The target is a MarR family transcriptional regulator, a kind of bacterial DNA-binding protein. Its site spans helices, strands and loops and is rich in arginine.

Target sequence: MTTRWLTPEEQRAWRAYIAATHLLEDALDRQLQQDAGMPHLYYSILATLSEAPGRQLRMTDLAEALKITRSRLTYAVNRLEKDGLVRRESCRSDKRGSIAVLTDEGMAEVERAAPGHVETVRATLFDHLSEEQVGQLEEICGRITRALEGEEGARPAADDVPWRRRSSPPPCS

The starting design, an 83-residue minibinder, meets this site with its second and third helices.

Starting sequence: GSSFFEEILEEFDSIDDFIAYIDDLYDELEEIIDSGASDELKELFAEFDEYYDKLVESVYDEDEEKAEYYYELFLEMYKLISQ

The predicted pose of the binder on its target:
Amino acid sequence: MTTRWLTPEEQRAWRAYIAATHLLEDALDRQLQQDAGMPHLYYSILATLSEAPGRQLRMTDLAEALKITRSRLTYAVNRLEKDGLVRRESCRSDKRGSIAVLTDEGMAEVERAAPGHVETVRATLFDHLSEEQVGQLEEICGRITRALEGEEGARPAADDVPWRRRSSPPPCS
Amino acid sequence: GSSFFEEILEEFDSIDDFIAYIDDLYDELEEIIDSGASDELKELFAEFDEYYDKLVESVYDEDEEKAEYYYELFLEMYKLISQ
């Protein structure tokens, strides 16, 4: 099989994309370390739970929402649990593994950190884009995400949220 | 003597590859449970999930004794559920 090398235009876009994602992640991580004393991943866990119905998700659904492995999520959630920001429960109704639940303290952390985090996201990314470019960014990243999640290219959907599509278990009492 | 992580590295190219392997085993059993399992099998899976949690934590914490202990329990439950 002959290698289909990138065109010069594709190479420039590739290098720009890689540089932008690396620099952006570094900036977001630094901001959250300075303002909240936590890594970007830990904040993302709290923020995702804060937006979920009942402020809870199955560990599997949370890992899928964050696009990380279950083991990486498990370790992070164990740390957040030790800090009192998340707790784990077994959902008695379907017994399909543990549920991560955002505590009141975890919700307070999200509320405290979110304004500064949003300001950083605006300053580093969205303030530099036109409305058209924002739509293009969503489309481009969506295509990449769907391709990587569907290794055969099957079942990409822009509104696939794990807890909505997989019949998320009811909140445990 | 050979430590647990040294033994793992004889079978896997890296600890990350070992973690990926235990994640693959977990995913296999979760698919079985999600496809319609008895309450008894779901209770066994809850115990398996606890051992998985402790195993992952022990590996990331570099606690070789705990990692080896929970890996044995993890595999025992995997075999019980997957039969």
């Amino acid at each position: 099989m002959t290698t289909r090398w990138l065109t010069p235009e594709e190479q420039r876009a590739w290098r720009a994309y890689i540089a932008a994602t690396h620099l952006l992640e570094d900036a977001l991580d630094r901001q959250l370390q300075q303002d909240a004393g936590m890594p970007h991943l830990y904040y993302s866990i709290l923020a995702t739970l804060s937006e979920a119905p009942g402020r809870q998700l199955r560990m599997t659904d949370l890992a899928e929402a964050l696009k990380i492995t279950r083991s990486r999520l498990t370790y992070a959630v164990n740390r957040l649990e030790k800090d009192g920001l998340v707790r784990r429960e077994s959902c008695r109704s379907d017994k399909r593994g543990s549920i991560a639940v955002l505590t009141d303290e975890g919700m307070a952390e999200v509320e405290r950190a979110a304004p500064g985090h949003v300001e950083t996201v605006r300053a580093t990314l969205f303030d530099h884009l036109s409305e058209e470019q924002v739509g293009q960014l969503e489309e481009i990243c969506g295509r990449i995400t769907r391709a990587l999640e569907g290794e055969e290219g099957a079942r990409p959907a822009a509104d696939d949220v794990p807890w909505r599509r997989r019949s998320s278990p009811p909140p445990c009492s | 003597g050979s430590s647990f992580f040294e033994e793992i590295l004889e079978e896997f190219d890296s600890i990350d590859d070992f973690i990926a392997y235990i994640d693959d085993l977990y995913d296999e059993l979760e698919e079985i449970i999600d496809s319609g399992a008895s309450d008894e099998l779901k209770e066994l899976f809850a115990e398996f999930d606890e051992y998985y949690d402790k195993l992952v934590e022990s590996v990331y914490d570099e606690d070789e004794e705990k990692a080896e202990y929970y890996y044995e329990l993890f595999l025992e439950m995997y075999k019980l559920i997957s039969q």

All structures here are modeled, so every effect on binding is a prediction, not a measurement. Each candidate is built on and compared with the current lead, initially the starting design. Residues are the binder's unless marked as the target's.

## Candidate 1

Problem: Asparagine in place of Ile19, glutamine in place of Tyr26 and Asp49, and aspartate in place of Glu30: keep or toss?

Solution: Toss; predicted binding worsens. Glu30 pairs with target Arg58 and Arg70 and hydrogen-bonds to target Thr60, whereas the shorter aspartate keeps only Arg70. Gln26 loses most of tyrosine's packing on that arginine. Either loss could matter.

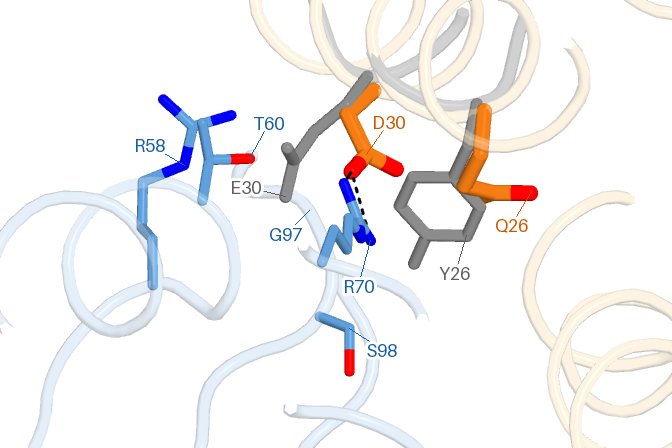
Asp30 and Gln26 near target Arg58, Thr60 and Arg70, with the old binder overlaid on the new pose (old side chains gray, new orange, target blue). Here and below, any dashes link polar atoms that lie close in one sampled model; the description keeps to bonds found in a majority of the models.

## Candidate 2

Problem: Do leucine in place of Asp23, glutamate in place of Asp34, threonine in place of Glu57 and tryptophan in place of Asp61 favor binding?

Solution: They strongly disfavor predicted binding, and no reliable pose emerges. The original residues make polar contacts with target Ser71, Arg96, Lys82 and Arg79, respectively, so blame cannot be assigned.

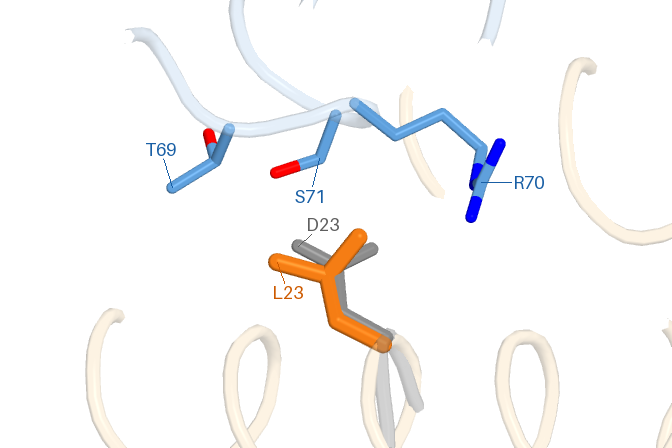
Leucine in place of Asp23, overlaid on the earlier pose near target Arg70 and Ser71.

## Candidate 3

Problem: What happens with tyrosine in place of Asp49?

Solution: Predicted binding decreases. Aspartate only grazes the target from helix 3, while tyrosine hydrogen-bonds to target Arg88 and Ser98. However, Glu30 loses target Arg58 and Tyr52 stops packing on target Ser71. The bulky ring may disturb more than it adds.

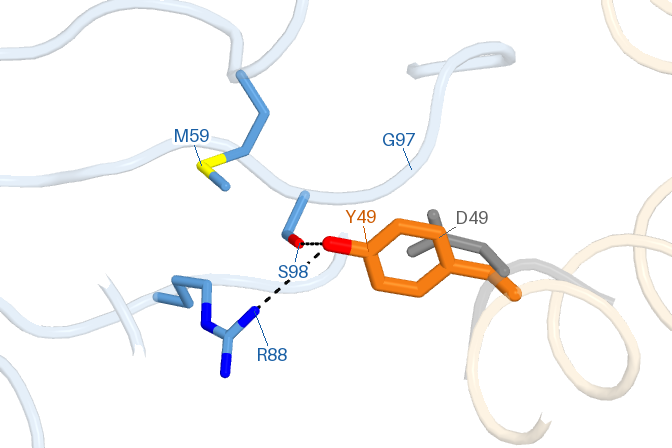
Tyrosine in place of Asp49, near target Arg88 and Ser98.

## Candidate 4

Problem: Tyrosine in place of Asp53: keep or toss?

Solution: Either; predicted binding barely changes, and the lead stands. Tyrosine trades a salt bridge with target Arg88 for packing, and hydrogen-bonds to target Asn78 and Glu81. Asp49 takes over the bridge in a shifted pose, perhaps compensating.

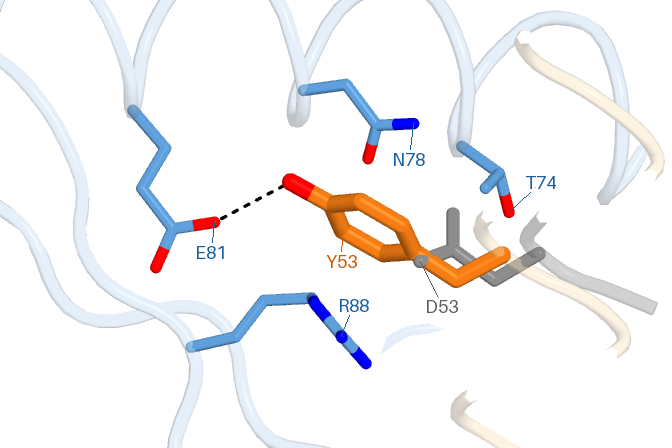
Tyrosine in place of Asp53, near target Asn78, Glu81 and Arg88.

## Candidate 5

Problem: Does aspartate in place of Lys42 favor or disfavor binding?

Solution: Neither, the model predicts, so the lead stays. Both residues rest against target Lys95 without a salt bridge, suggesting that charge matters little here.

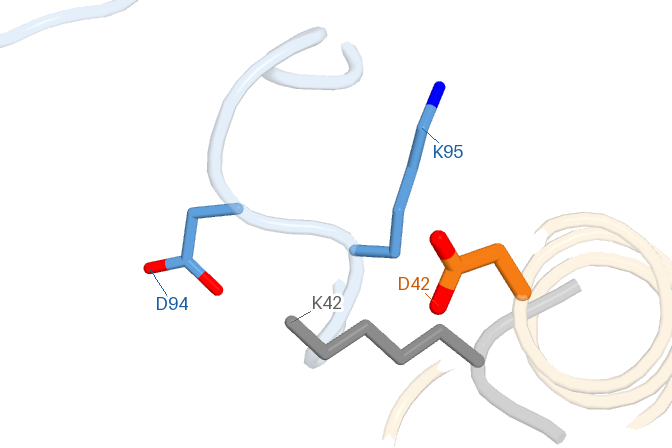
Aspartate in place of Lys42, near target Asp94 and Lys95.

## Candidate 6

Problem: What follows from glutamine in place of Glu30, serine in place of Asp49, tryptophan in place of Asp53 and aspartate in place of Glu57?

Solution: Predicted binding falls sharply, with no dependable pose. Three negative charges disappear, including partners of target Arg58, Arg70 and Arg88, which plausibly weakens attraction to this basic surface.

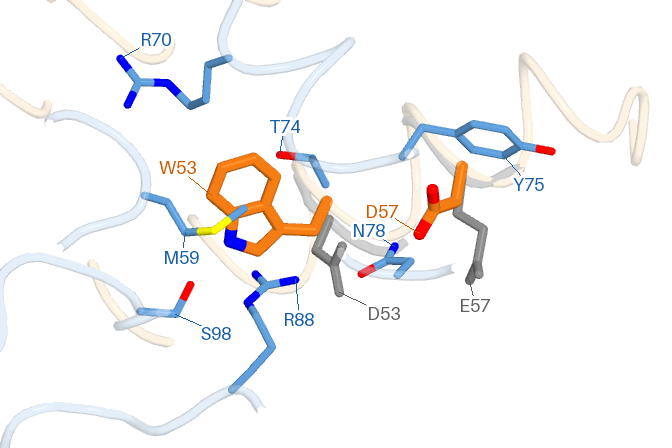
Trp53 and Asp57 overlaid on the earlier pose, near target Thr74, Asn78 and Arg88.

## Candidate 7

Problem: Glutamate in place of Asp39 and threonine in place of Asp53: keep or toss?

Solution: Keep; predicted binding improves, making this the current lead. Threonine retains packing on target Thr74 and replaces the salt bridge to target Arg88 with a hydrogen bond. Position 39 makes no lasting contact either way, so threonine is the likelier, though unproven, contributor.

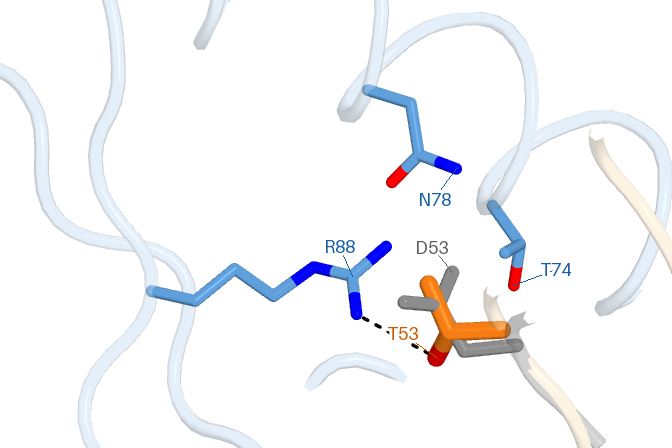
Threonine in place of Asp53, near target Thr74, Asn78 and Arg88.

## Candidate 8

Problem: Do asparagine in place of Asp27, phenylalanine in place of Asp34, histidine in place of Phe45 and glutamine in place of Tyr52 favor binding?

Solution: They heavily disfavor predicted binding, leaving the pose uncertain. The edits remove the charges paired with target Arg70 and Arg96, plus the ring lying against target Arg70 and Thr74. Stripping two partners from that one arginine may be especially costly.

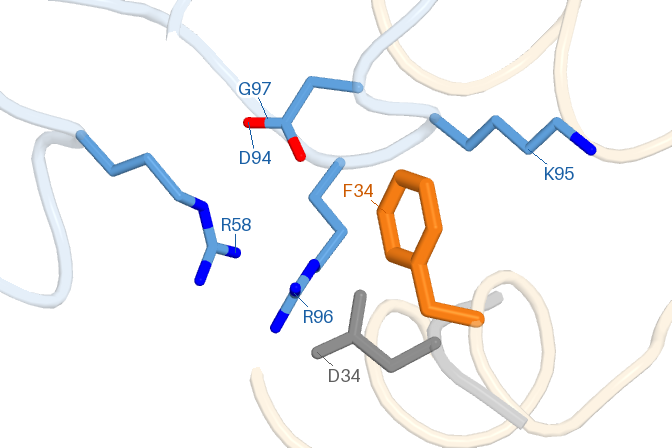
Phenylalanine in place of Asp34, overlaid on the earlier pose near target Arg58 and Arg96.

## Candidate 9

Problem: What happens with leucine in place of Ile19?

Solution: Predicted binding increases, and this becomes the current lead. Isoleucine only brushes target Ser71 from helix 2; leucine, branching farther from the backbone, settles against it. The pose shifts, bringing Glu11, Phe12 and Phe18 onto target Trp163. Better shape fit is a plausible cause.

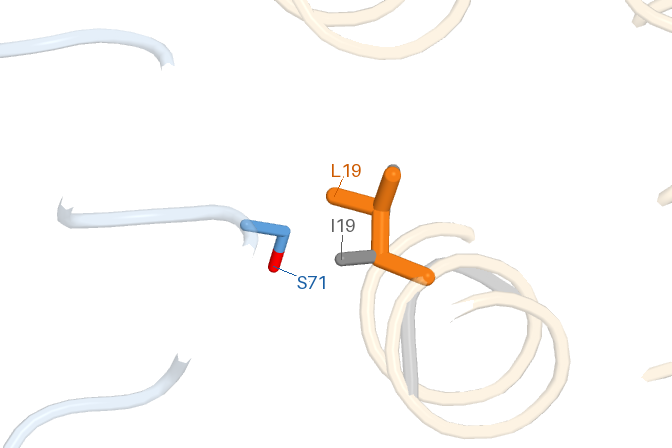
Leucine in place of Ile19 beside target Ser71, with the old binder overlaid on the new pose.

## Candidate 10

Problem: Leucine in place of Phe18 and aspartate in place of Glu39: keep or toss?

Solution: Either; predicted binding holds, as does the lead. Positions 4, 8, 11 and 18 stop packing on target Trp163, while position 39 no longer crowds the like-charged target Asp94. The effects may cancel, or both may be small.

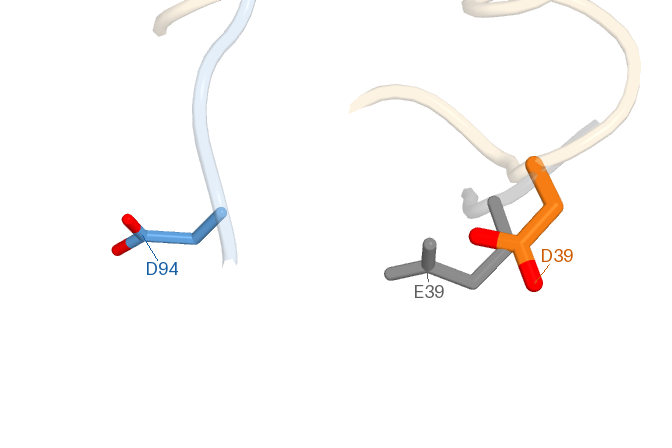
Aspartate in place of Glu39, near target Asp94.

## Candidate 11

Problem: Do leucine in place of Tyr21, asparagine in place of Asp24, lysine in place of Glu30 and isoleucine in place of Leu75 favor binding?

Solution: They greatly disfavor predicted binding. Lys30 forfeits the bridges to target Arg58 and Arg70 and probably repels them. Tyr21's hydrogen bond to the target Trp163 backbone and Asp24's bridge to target Arg155 also vanish.

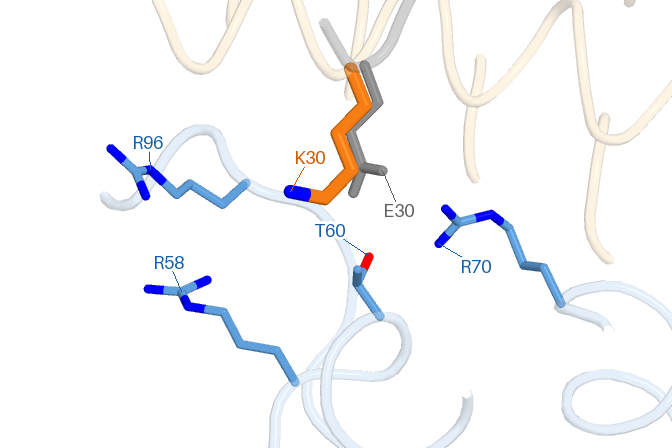
Lysine in place of Glu30, near target Arg58, Thr60 and Arg70.

## Candidate 12

Problem: What does serine in place of Asp23 do?

Solution: Predicted binding decreases. Aspartate hydrogen-bonds to both the backbone and side chain of target Ser71, which the shorter, neutral serine hardly reaches. The pose shifts and helix 1 loses packing on target Trp163, suggesting that Asp23 helps position the binder.

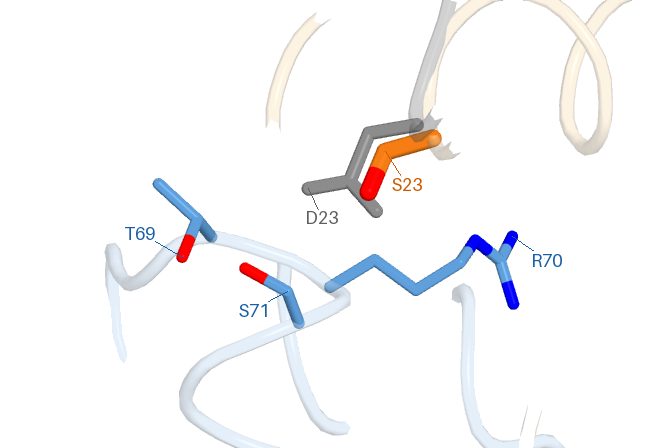
Serine in place of Asp23, near target Arg70 and Ser71.

## Candidate 13

Problem: Methionine in place of Phe4, histidine in place of Phe12, glutamine in place of Glu30 and phenylalanine in place of Glu57: keep or toss?

Solution: Toss; predicted binding is much worse. Gln30 still hydrogen-bonds to target Thr60 but, being neutral, loses both salt bridges. Positions 4 and 12 leave target Trp163, and Phe57 swaps a bridge for packing. No single edit is isolated.

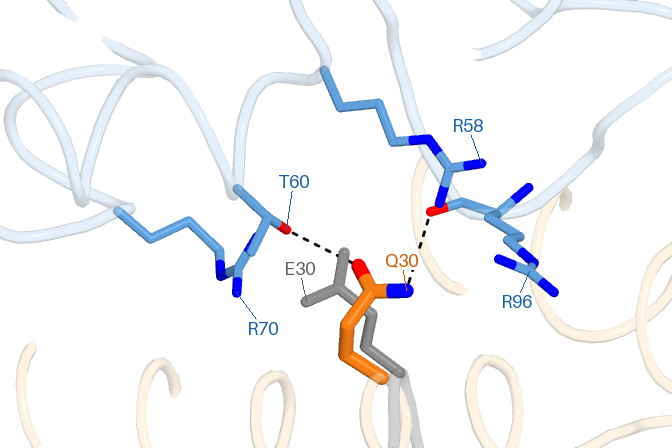
Glutamine in place of Glu30, near target Arg58, Thr60 and Arg70.

## Candidate 14

Problem: Do isoleucine in place of Phe18 and tyrosine in place of Asp61 favor binding?

Solution: They disfavor predicted binding. Position 18 leaves target Trp163, and position 61 loses its hydrogen bond to target Tyr75. Candidate 10 tolerates a similar loss at 18, which casts some suspicion on Tyr61.

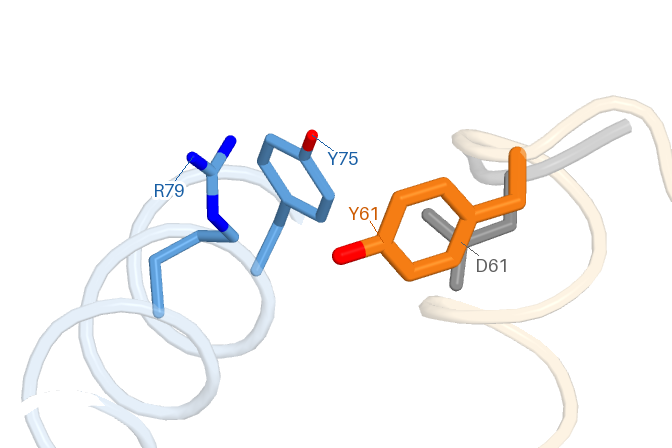
Tyrosine in place of Asp61, near target Tyr75 and Arg79.

## Candidate 15

Problem: What happens with glutamate in place of Asp63 and aspartate in place of Glu65?

Solution: Predicted binding stays put, and so does the lead. These loop and helix 4 positions keep their charge and make no sustained target contact before or after.

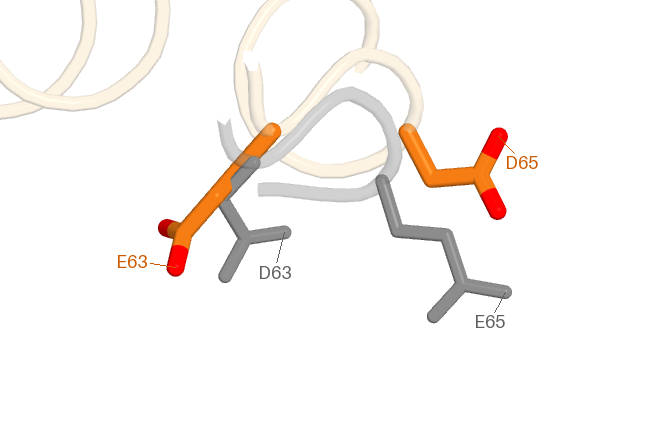
Glu63 and Asp65, with no target residue close enough to draw.

## Candidate 16

Problem: Glycine in place of Asp17, valine in place of Ala46 and Glu57, and glutamate in place of Asp61: keep or toss?

Solution: Keep; predicted binding improves, giving a new lead. Val57 packs on target Asn78, while the longer Glu61 gives up target Tyr75 and inherits position 57's bridge to target Lys82. Positions 17 and 46 contribute little contact. Adding packing while preserving the charge pair may explain the gain.

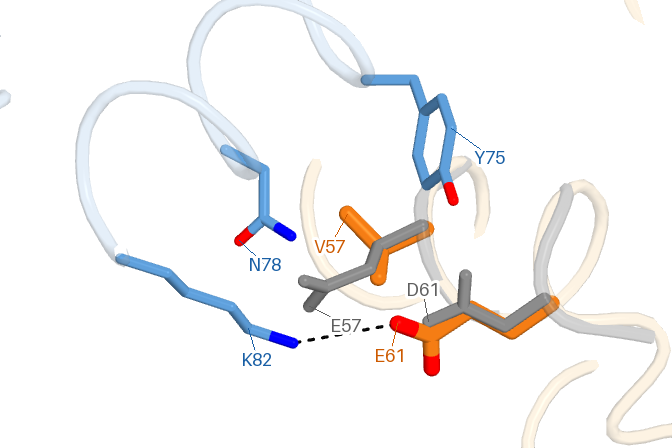
Val57 and Glu61, near target Tyr75, Asn78 and Lys82.

## Candidate 17

Problem: Do tyrosine in place of Asp34 and aspartate in place of Glu43 favor or disfavor binding?

Solution: Neither, by prediction, and the lead remains. Tyr34 exchanges bridges to target Arg58 and Arg96 for packing on the latter. Asp43 gains a bridge to target Lys95, possibly offsetting the loss.

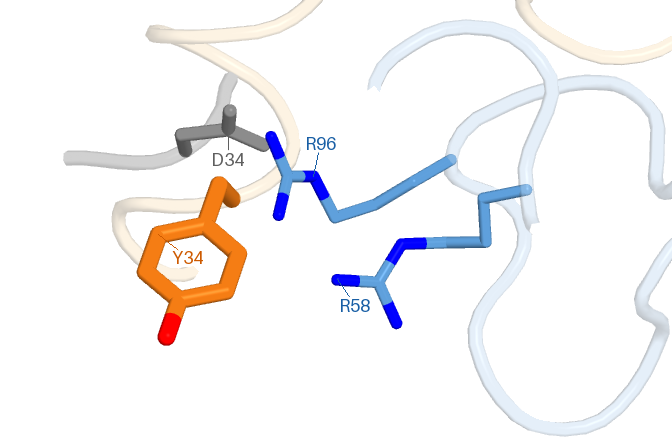
Tyrosine in place of Asp34, near target Arg58 and Arg96.

## What the target wants

The best design is candidate 16, which carries the edits from candidates 7 and 9 and is predicted to bind far better than the start.

Final sequence: GSSFFEEILEEFDSIDGFLAYIDDLYDELEEIIDSGASEELKELFVEFDEYYTKLVVSVYEEDEEKAEYYYELFLEMYKLISQ

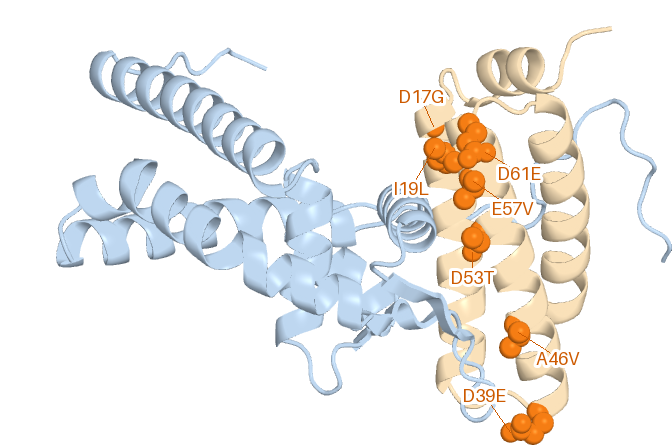
The final complex, with the target pale blue, the binder pale orange and changed side chains as orange spheres.

On helix 2, the predictions favor leucine at 19 and aspartate at 23 against target Ser71. They also favor acids at 27 and 30 facing target Arg70, which Tyr26 and Tyr52 pack against. Every candidate altering Glu30 fares worse, though always alongside other edits.

On helix 3, they favor compact Thr53 and Val57 against target Thr74 and Asn78, with Glu61 reaching target Lys82. Aromatic residues gather around target Trp163, although some of that packing appears dispensable.

The models argue against tyrosine at 49, serine at 23 and removing several acids that face the target's arginines. Extra hydrogen bonds alone do not ensure better predicted binding.